The target is a bacterial flavin reductase.

Target sequence: MNDTAADPSAGDGTGTDPIDPGEFRRVLGHFPTGVTVVTGVGPDGHVGMAIGSFASVSLDPPLVMFCPGRTSTSWQAIRQGGRFCVNVLGADQKHVCDIFARSGEDKFAGVTVRTEATGAPVIEGSLAWIDCDIHAVFDGGDHEIVVGRVRALGTDDTAGGAGPLLFYKGGYGTFREL

Starting minibinder: MPPTFEIHVPINKDPDNDLSLRGNAAENRAYDLKLLARRRGVTDVTIHEKDSDDPDDLAAAEAQLDELEAYLR

Predicted complex (target, then binder):
């Protein structure tokens, strides 16, 4: 600094001090997301994990994305299988999100699944399903950025008019038209 | 002398929980209250994260947050 010597432990002094993870999460919580479960078939059977980072990427080619954590063994299993389904959860499916937001034993014991195009499990009651091949994987720091090539997609008529499961400021809710 | 507040927030840090990048309701409330406290001159508020989904930890966090919020009124 022209006034003070640069000290890496003090940050660089221009709003580039280390971002407090809790403050990061608080601010990011102002951007609402849907809630998804990304499923696949790993070496030991069905796998899945809770994902809020889902986004559309491209119409031509048809691409989507999500950002799993590098240490997720569910993600590591999905990556080995090379295919996945994005399951868009309805407002009555918070309990499904809770199941898949935890690592551990047989998560699928409490859900009914079917398959569509990729062999990845489609969770009954989901509003929509998006079957993908893994197209590319990029570095995202402590996460990865996974781009999926959409093979097939659809909606589930049995989901009814429950509305979407939404995540906003750390809370769960649903959509209401203005 | 200004009071100090120690808030222990349980967080699901499981790697299968990608929603953790946006926190949970207790953590979001804690950081909202810390920001409010700072604006009112209460700067000794420390938030500790605990990897837990124990309901007792959540209840304890909510009680600590209620105490801070009451002080800030």
């Amino acid at each position: 600094m022209n006034d003070t010597a640069a000290d890496p432990s003090a940050g660089d002094g221009t709003g580039t001090d280390p971002i407090d993870p809790g403050e990061f999460r608080r601010v990011l919580g102002h951007f609402p997301t849907g809630v998804t479960v990304v499923t696949g078939v790993g070496p030991d059977g069905h796998v899945g994990m809770a994902i809020g980072s889902f986004a559309s990427v491209s119409l031509d080619p048809p691409l989507v994305m999500f950002c799993p954590g590098r240490t997720s063994t569910s993600w590591q299993a999905i990556r080995q299988g090379g295919r996945f389904c994005v399951n868009v959860l309805g407002a009555d499916q918070k309990h499904v999100c809770d199941i898949f937001a935890r690592s551990g034993e047989d998560k699928f014991a409490g859900v009914t699944v079917r398959t569509e195009a990729t062999g990845a499990p489609v969770i009954e009651g989901s509003l929509a399903w998006i079957d993908c091949d893994i197209h590319a994987v990029f570095d995202g720091g402590d996460h990865e950025i996974v781009v999926g090539r959409v093979r097939a997609l659809g909606t589930d008529d049995t989901a009814g008019g429950a509305g979407p499961l939404l995540f906003y400021k750390g809370g769960y809710g649903t959509f209401r038209e203005l | 002398m200004p009071p100090t507040f120690e808030i222990h927030v349980p967080i699901n840090k499981d790697p299968d929980n990608d929603l953790s990048l946006r926190g949970n309701a207790a953590e979001n409330r804690a950081y909202d209250l810390k920001l409010l406290a700072r604006r009112r001159g209460v700067t000794d508020v420390t938030i500790h994260e605990k990897d837990s989904d124990d309901p007792d930890d959540l209840a304890a966090a909510e009680a600590q947050l209620d105490e801070l919020e009451a002080y800030l009124r």

All structures and binding outcomes here are computed predictions, and none comes from an experiment.

## Mutant 1: Leu19Tyr and Glu49Tyr

The binder's Leu19 rests against target Phe167 and Tyr172, while its Glu49 forms a salt bridge with target Arg25. Changing both to tyrosine is predicted to be neutral, so the starting design remains the current lead. Tyr19 lies against target Phe24 and His143 instead, perhaps trading one aromatic contact for another, and Tyr49 only grazes Arg25.

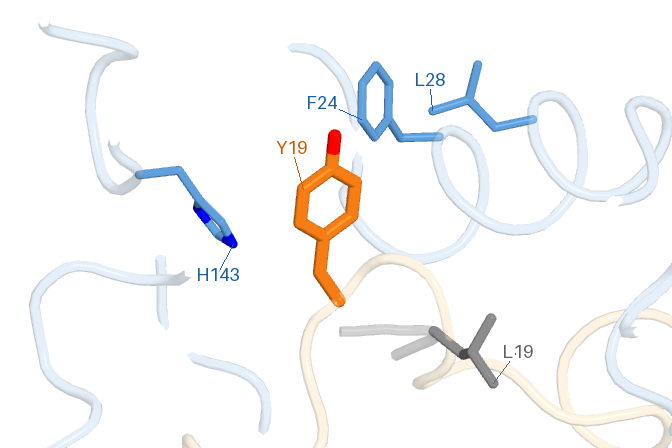
Leu19Tyr near target Phe24, Leu28 and His143, with the old binder overlaid on the new pose (old side chain gray, new orange, target blue). Each close-up shows one of several predicted models, with close polar atoms joined by dashes; the description keeps to bonds found in a majority of the models.

## Mutant 2: Pro15Asn and Asp16His

Binder Pro15 sits against target Thr71 and Ser72. Its neighbor Asp16 hydrogen-bonds to target Ala50, Ser72 and Ser74 and pairs with Lys107. The mutant ranks far lower. Both new residues merely brush Ser72, and losing the aspartate's polar network is a likely cause.

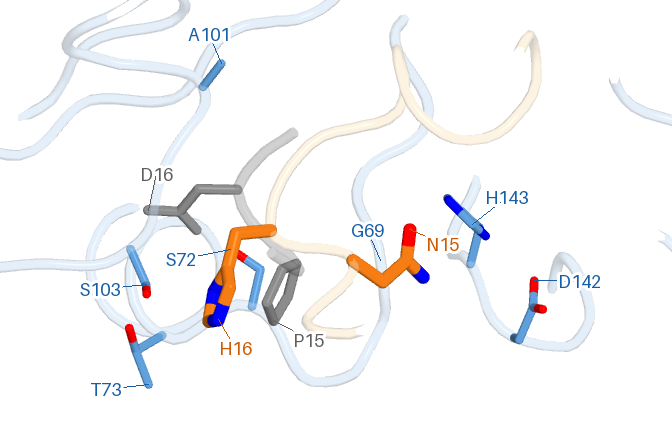
Asp16His and Pro15Asn near target Ser72, Thr73 and Ser103.

## Mutant 3: Pro15Ala and Glu27Tyr

Pro15, beside target Thr71 and Ser72, becomes alanine, and helical Glu27 gives up a salt bridge to target Arg25. Predicted binding is unchanged, and neither mutation is kept. Ala15 still meets Ser72, and Tyr27 leans on target Gly22 and Arg25. Proline seems dispensable, which points toward Asp16 in the previous mutant.

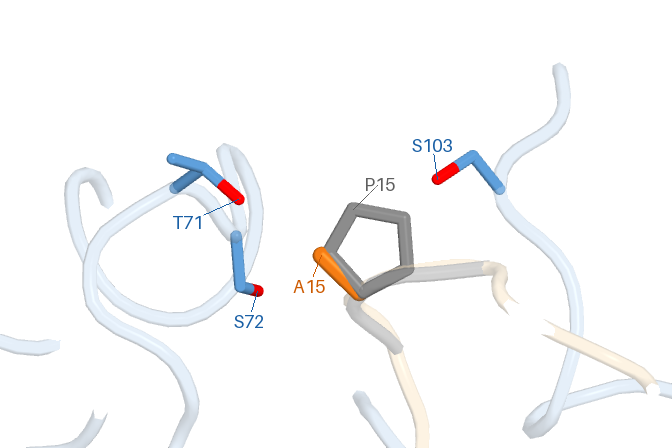
Pro15Ala beside target Thr71 and Ser72.

## Mutant 4: Asn12Glu and Asp18Glu

In the binder's loop, Asn12 hydrogen-bonds to target Ala101 and Arg102, and Asp18 to target Ala50, Gly52 and Ser53. This pair ranks about level with the current lead, which stays. Glu12 makes a salt bridge with Arg102 and Glu18 preserves the aspartate's bonds, so the longer acids appear to be adequate substitutes.

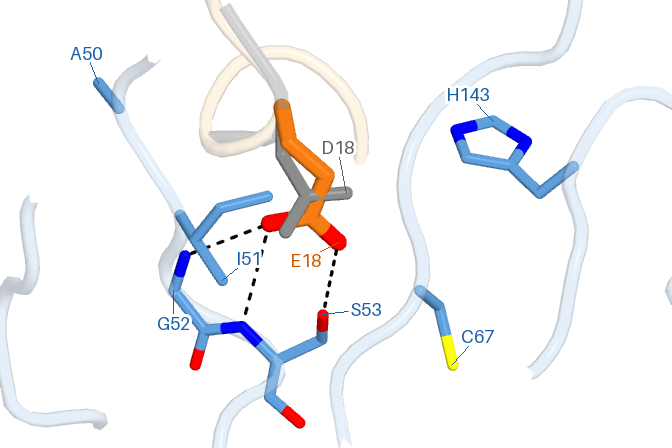
Asp18Glu alongside target Ala50, Ile51, Gly52 and Ser53.

## Mutant 5: Asn12Asp and Leu35Ser

Asn12, bonded to target Ala101 and Arg102, becomes aspartate, and helical Leu35, at the fringe of target Arg26, becomes serine. Predicted binding is reduced. Asp12 pairs with Arg102 but loses Ala101, and Ser35 has no lasting contact. Glu12 made the same trade without penalty, so the cost may lie in aspartate's shorter reach or serine's weaker support for a helix.

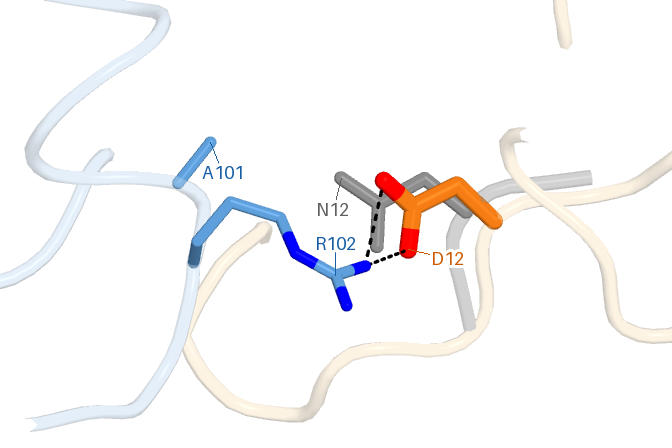
Asn12Asp near target Ala101 and Arg102.

## Mutant 6: Asp18Gly and Ser20Tyr

Binder Asp18 bonds to target Ala50, Gly52 and Ser53, whereas Ser20 hardly reaches target Arg25. Together the mutations are predicted to be beneficial, and this mutant becomes the current lead. Gly18 makes backbone hydrogen bonds with Ala50 and Gly52, and Tyr20 both lies against Arg25 and hydrogen-bonds to it. Glycine's flexibility may help the backbones meet, and aromatic rings suit arginine's flat, charged end, but either change could account for the gain.

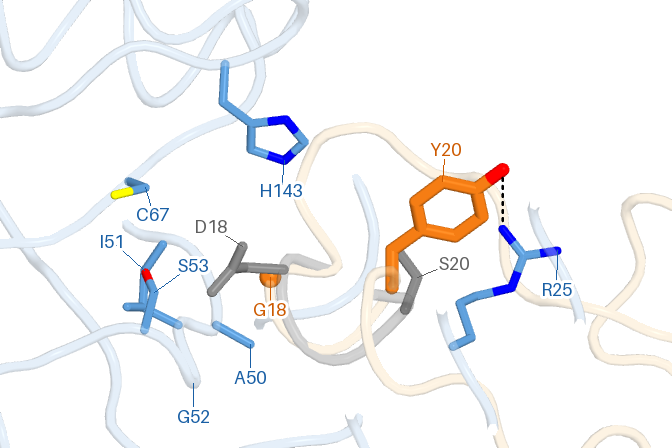
Asp18Gly and Ser20Tyr with target Arg25, Ala50, Gly52 and Ser53.

## Mutant 7: Asp32Glu and Asp53Leu

Both binder aspartates form salt bridges, Asp32 with target Arg26 and Asp53 with target Arg102. The mutant ranks higher and takes over as the current lead. Glu32 only skims target Arg26 and Lys169, while Leu53 rests against Arg102. The contacts don't readily explain the gain, though exposed salt bridges often add little.

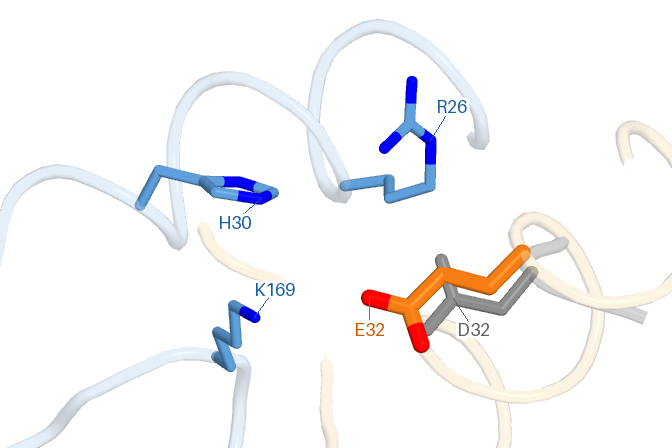
Asp32Glu near target Arg26, His30 and Lys169.

## Mutant 8: Asp14Leu and Glu32Ala

Binder Asp14 touches target Arg102 and hydrogen-bonds to both the backbone and side chain of Ser103. Glu32 lightly contacts target Arg26 and Lys169. Predicted binding is sharply reduced. Leu14 retains contact with Arg102 but cannot replace the Ser103 bonds, the likelier problem. Ala32 stays peripheral, although nearby binder Tyr31 loses target Asp20 and Glu23.

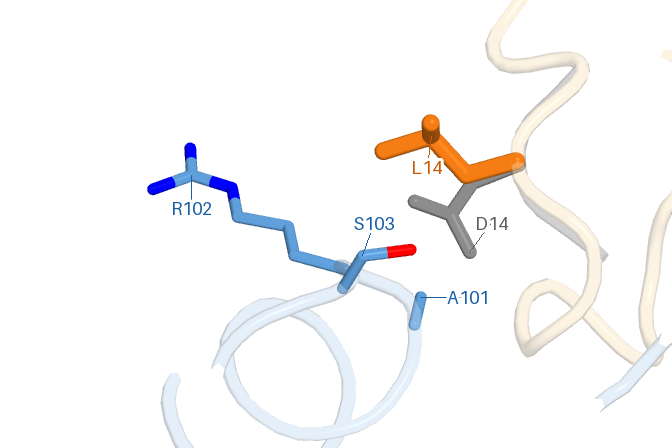
Asp14Leu near target Ala101, Arg102 and Ser103.

## Mutant 9: Leu19Tyr and Ala25Val

Leu19 contacts target Phe167 and Tyr172, and Ala25, in the binder's first helix, shares a backbone hydrogen bond with target Gly170. The combination is predicted to be deleterious. Tyr19 now bonds to target Gly34 and sits among Val35, Ile51, Gly52 and Phe167, while Val25 keeps the Gly170 bond. Tyr19 was tolerated in mutant 1, so valine's poor fit to helices may matter, as may the tyrosine's different placement.

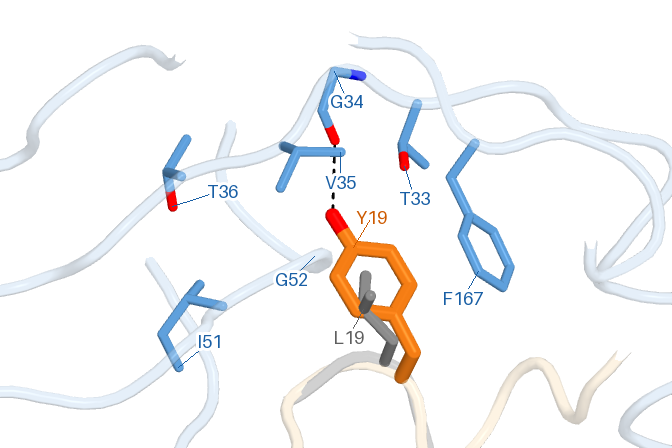
Leu19Tyr among target Gly34, Val35, Ile51 and Phe167.

## Mutant 10: Asp16Ser and Tyr20Met

Asp16 engages target Ser72, Ser74 and Lys107, and Tyr20 holds target Arg25. This mutant ranks far below the current lead. Ser16 keeps the backbone bond to target Ala50 and hydrogen-bonds to Lys107, but the salt bridge and the bonds to both serines vanish. Met20 scarcely meets Arg25, so both sites probably contribute.

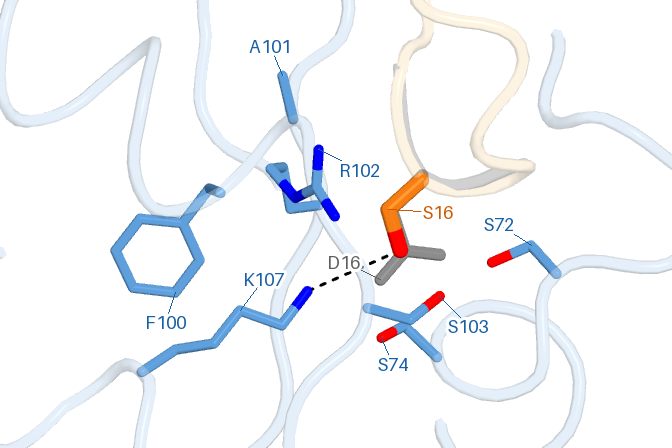
Asp16Ser near target Ser72, Ser74 and Lys107.

## Mutant 11: Asp14Tyr and Gly23Ser

Binder Asp14 bonds to target Ser103, and Gly23 sits loosely by target Arg25, Phe167 and Gly170. The changes are predicted to be strongly deleterious. Tyr14 touches target Arg102 and Ser103 without hydrogen bonding, suggesting again that bulk cannot replace those bonds. Ser23 presses against Arg25, which loses its hydrogen bond to binder Tyr20.

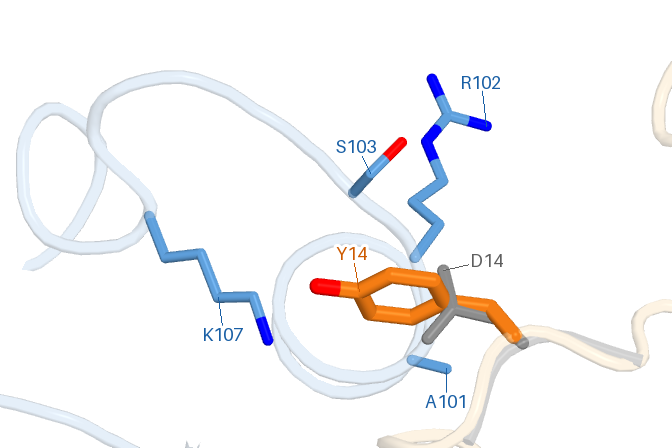
Asp14Tyr beside target Arg102 and Ser103.

## Mutant 12: Asn17Arg and Tyr20Asn

In the current lead, Asn17 lies against target Ala101 and Tyr20 against target Arg25. The mutant ranks lower. Arg17 keeps Ala101 and adds a hydrogen bond to target Tyr172, but Asn20 makes no consistent contact. Losing the ring on Arg25 plausibly outweighs the new bond.

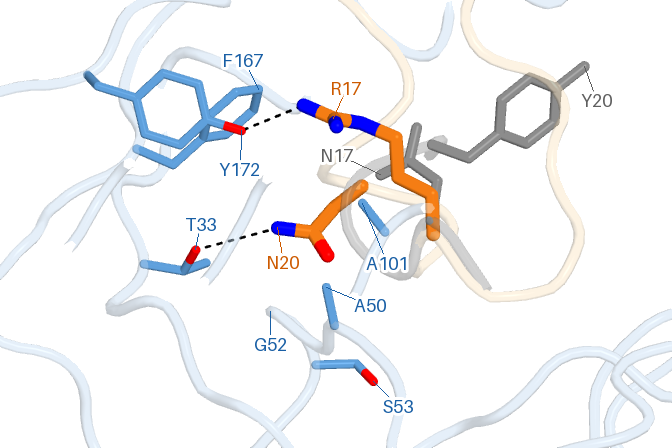
Asn17Arg and Tyr20Asn, with target Ala101, Phe167 and Tyr172.

## Mutant 13: Glu49Thr and Lys50Phe

On the binder's second strand, Glu49 pairs with target Arg25, while Lys50 stays clear of the target. Predicted binding is improved, making this the current lead. Thr49 only brushes Arg25, and Phe50 also stays clear. Elsewhere, binder Asn12 and Asp51 gain polar contacts with target Arg102, and Asn17 gains a backbone bond to target Ala101. The benefit may be indirect, since threonine and phenylalanine both suit strands.

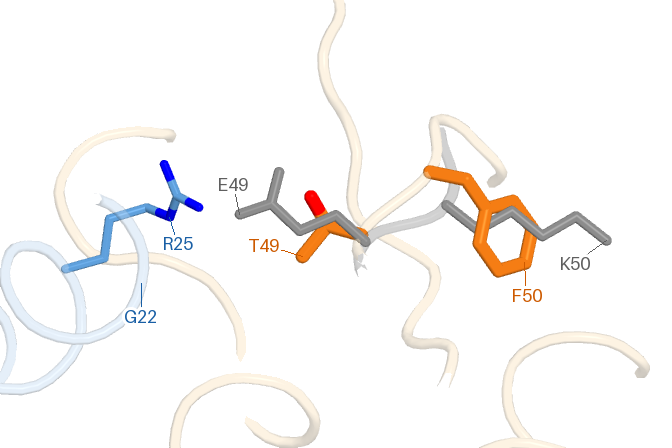
Glu49Thr and Lys50Phe, with target Gly22 and Arg25.

## Mutant 14: Leu21Asn and Gly23Tyr

Binder Leu21 rests on target His143, and Gly23 lies loosely near target Arg25, Phe167 and Gly170. The mutant ranks much lower. Its placement on the target is too uncertain to read contacts from. Removing a nonpolar contact or crowding the glycine's position could each disturb the loop.

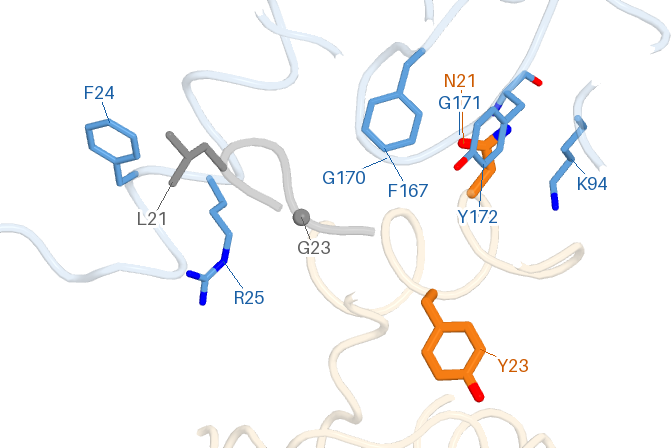
Leu21Asn and Gly23Tyr overlaid on the earlier design's pose, near target Phe24, Arg25, Phe167 and Gly170.

## Mutant 15: Gly18Ala and Glu27Tyr

Gly18 bonds through its backbone to target Ala50 and Gly52, and Glu27 pairs with target Arg25. Predicted binding is greatly reduced. Ala18 touches target Ile51 but loses the Gly52 bond, and Tyr27 contacts only target Gly22. Since Tyr27 was tolerated in mutant 3, alanine is the stronger suspect. It lacks both glycine's flexibility and the polar group of aspartate or glutamate.

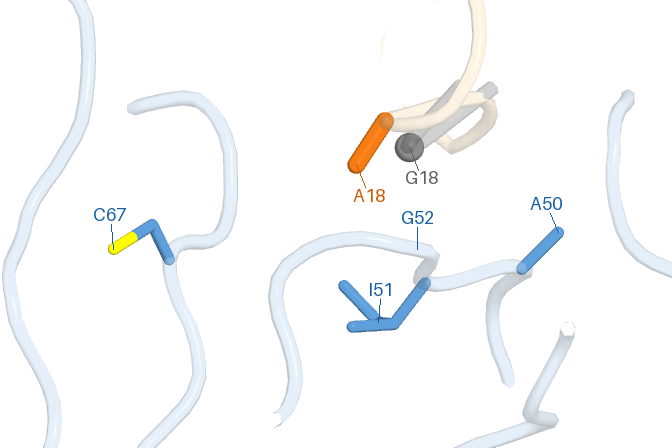
Gly18Ala beside target Ala50, Ile51 and Gly52.

## Mutant 16: Asp14Glu and Asp16Gln

Binder Asp14 bonds to target Ser103, and Asp16 to target Ser72, Ser74 and Lys107. Lengthening both is predicted to be highly deleterious. Glu14 loses the bond to Ser103's backbone. Gln16 bonds to target Ser72, Thr73 and Ser74 but forms no salt bridge with Lys107. Short reach and negative charge both seem to matter here.

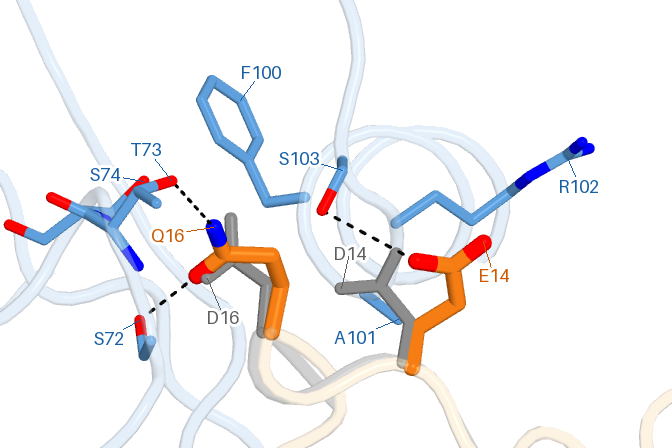
Asp16Gln and Asp14Glu near target Ser72, Thr73, Ser74 and Ser103.

## Mutant 17: Tyr20Leu and Tyr31Ser

Binder Tyr20 holds target Arg25, while Tyr31 hydrogen-bonds to target Asp20 and covers Gly22, Glu23 and Arg26. Without these rings, the design ranks far lower. Leu20 hardly reaches Arg25 and Ser31 retains only Arg26, so the binder probably loses much of its grip on this target helix.

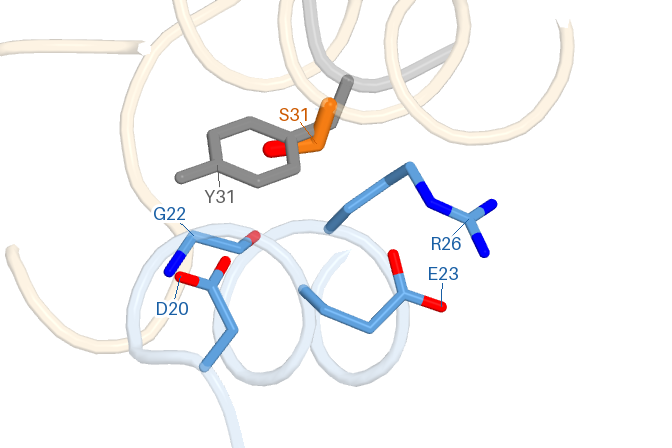
Tyr31Ser near target Asp20, Gly22, Glu23 and Arg26.

## Mutant 18: Gly18Trp and Asn28Gln

Gly18 shares backbone bonds with target Ala50 and Gly52, and helical Asn28 touches target Arg26 and Lys169. Predicted binding is markedly reduced. Gln28 keeps its neighbors and adds a bond to target Arg25's backbone. Trp18 reaches target Val35, Cys97, Phe167 and Tyr172, yet the backbone bonds from binder residues 16, 17 and 18 disappear. The ring likely pries the loop out of position.

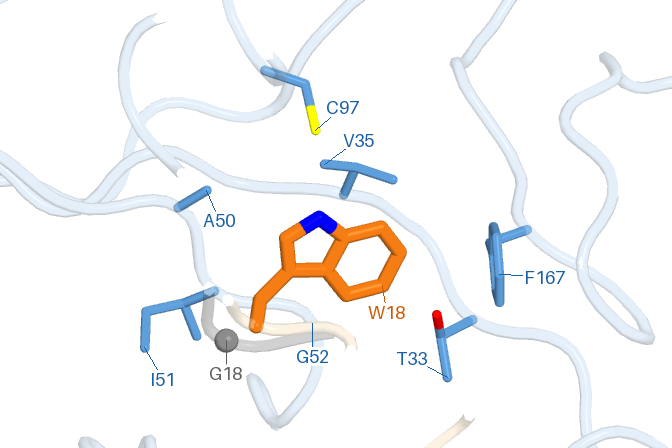
Gly18Trp among target Val35, Ile51, Cys97 and Phe167.

## What the target wants

The best design is mutant 13, carrying Asp18Gly, Ser20Tyr, Asp32Glu, Glu49Thr, Lys50Phe and Asp53Leu. It ranks far above the starting design, and its interface is predicted with confidence.

Final sequence: MPPTFEIHVPINKDPDNGLYLRGNAAENRAYELKLLARRRGVTDVTIHTFDSLDPDDLAAAEAQLDELEAYLR

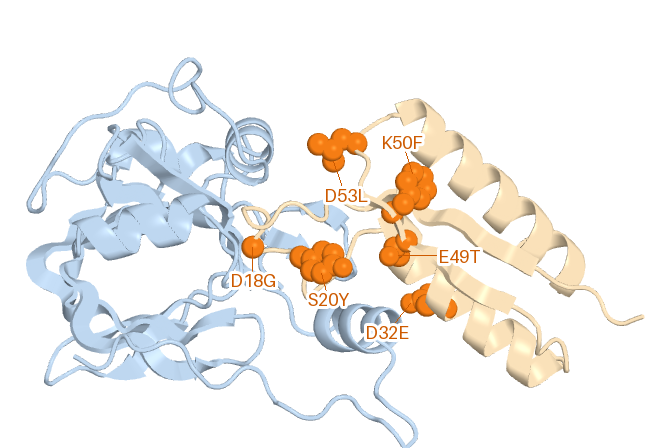
The final complex, with the target pale blue, the binder pale orange and side chains that differ from the start as orange spheres.

Every mutation was tested in a pair, so preferences at single positions are inferences. The predictions favor a binder loop anchored by short acids, with Asp14 at target Ser103 and Asp16 among target Ser72, Ser74 and Lys107. They favor glycine at binder position 18, bonding to the target backbone at Ala50 and Gly52, though aspartate and glutamate also fit.

Next to that anchor, the favored design sets Leu19 against target Phe167 and Tyr172 and Leu21 against target His143, and keeps Gly23. On the target helix, the predictions favor tyrosines, with Tyr20 on Arg25 and Tyr31 across Asp20, Glu23 and Arg26. The salt bridges from binder positions 32, 49 and 53 appear expendable, and strand-friendly residues at 49 and 50 may help.

The changes to avoid, by these predictions, are replacing Asp14 or Asp16, putting alanine or tryptophan at 18, adding a side chain at 23, and giving up either of those tyrosines.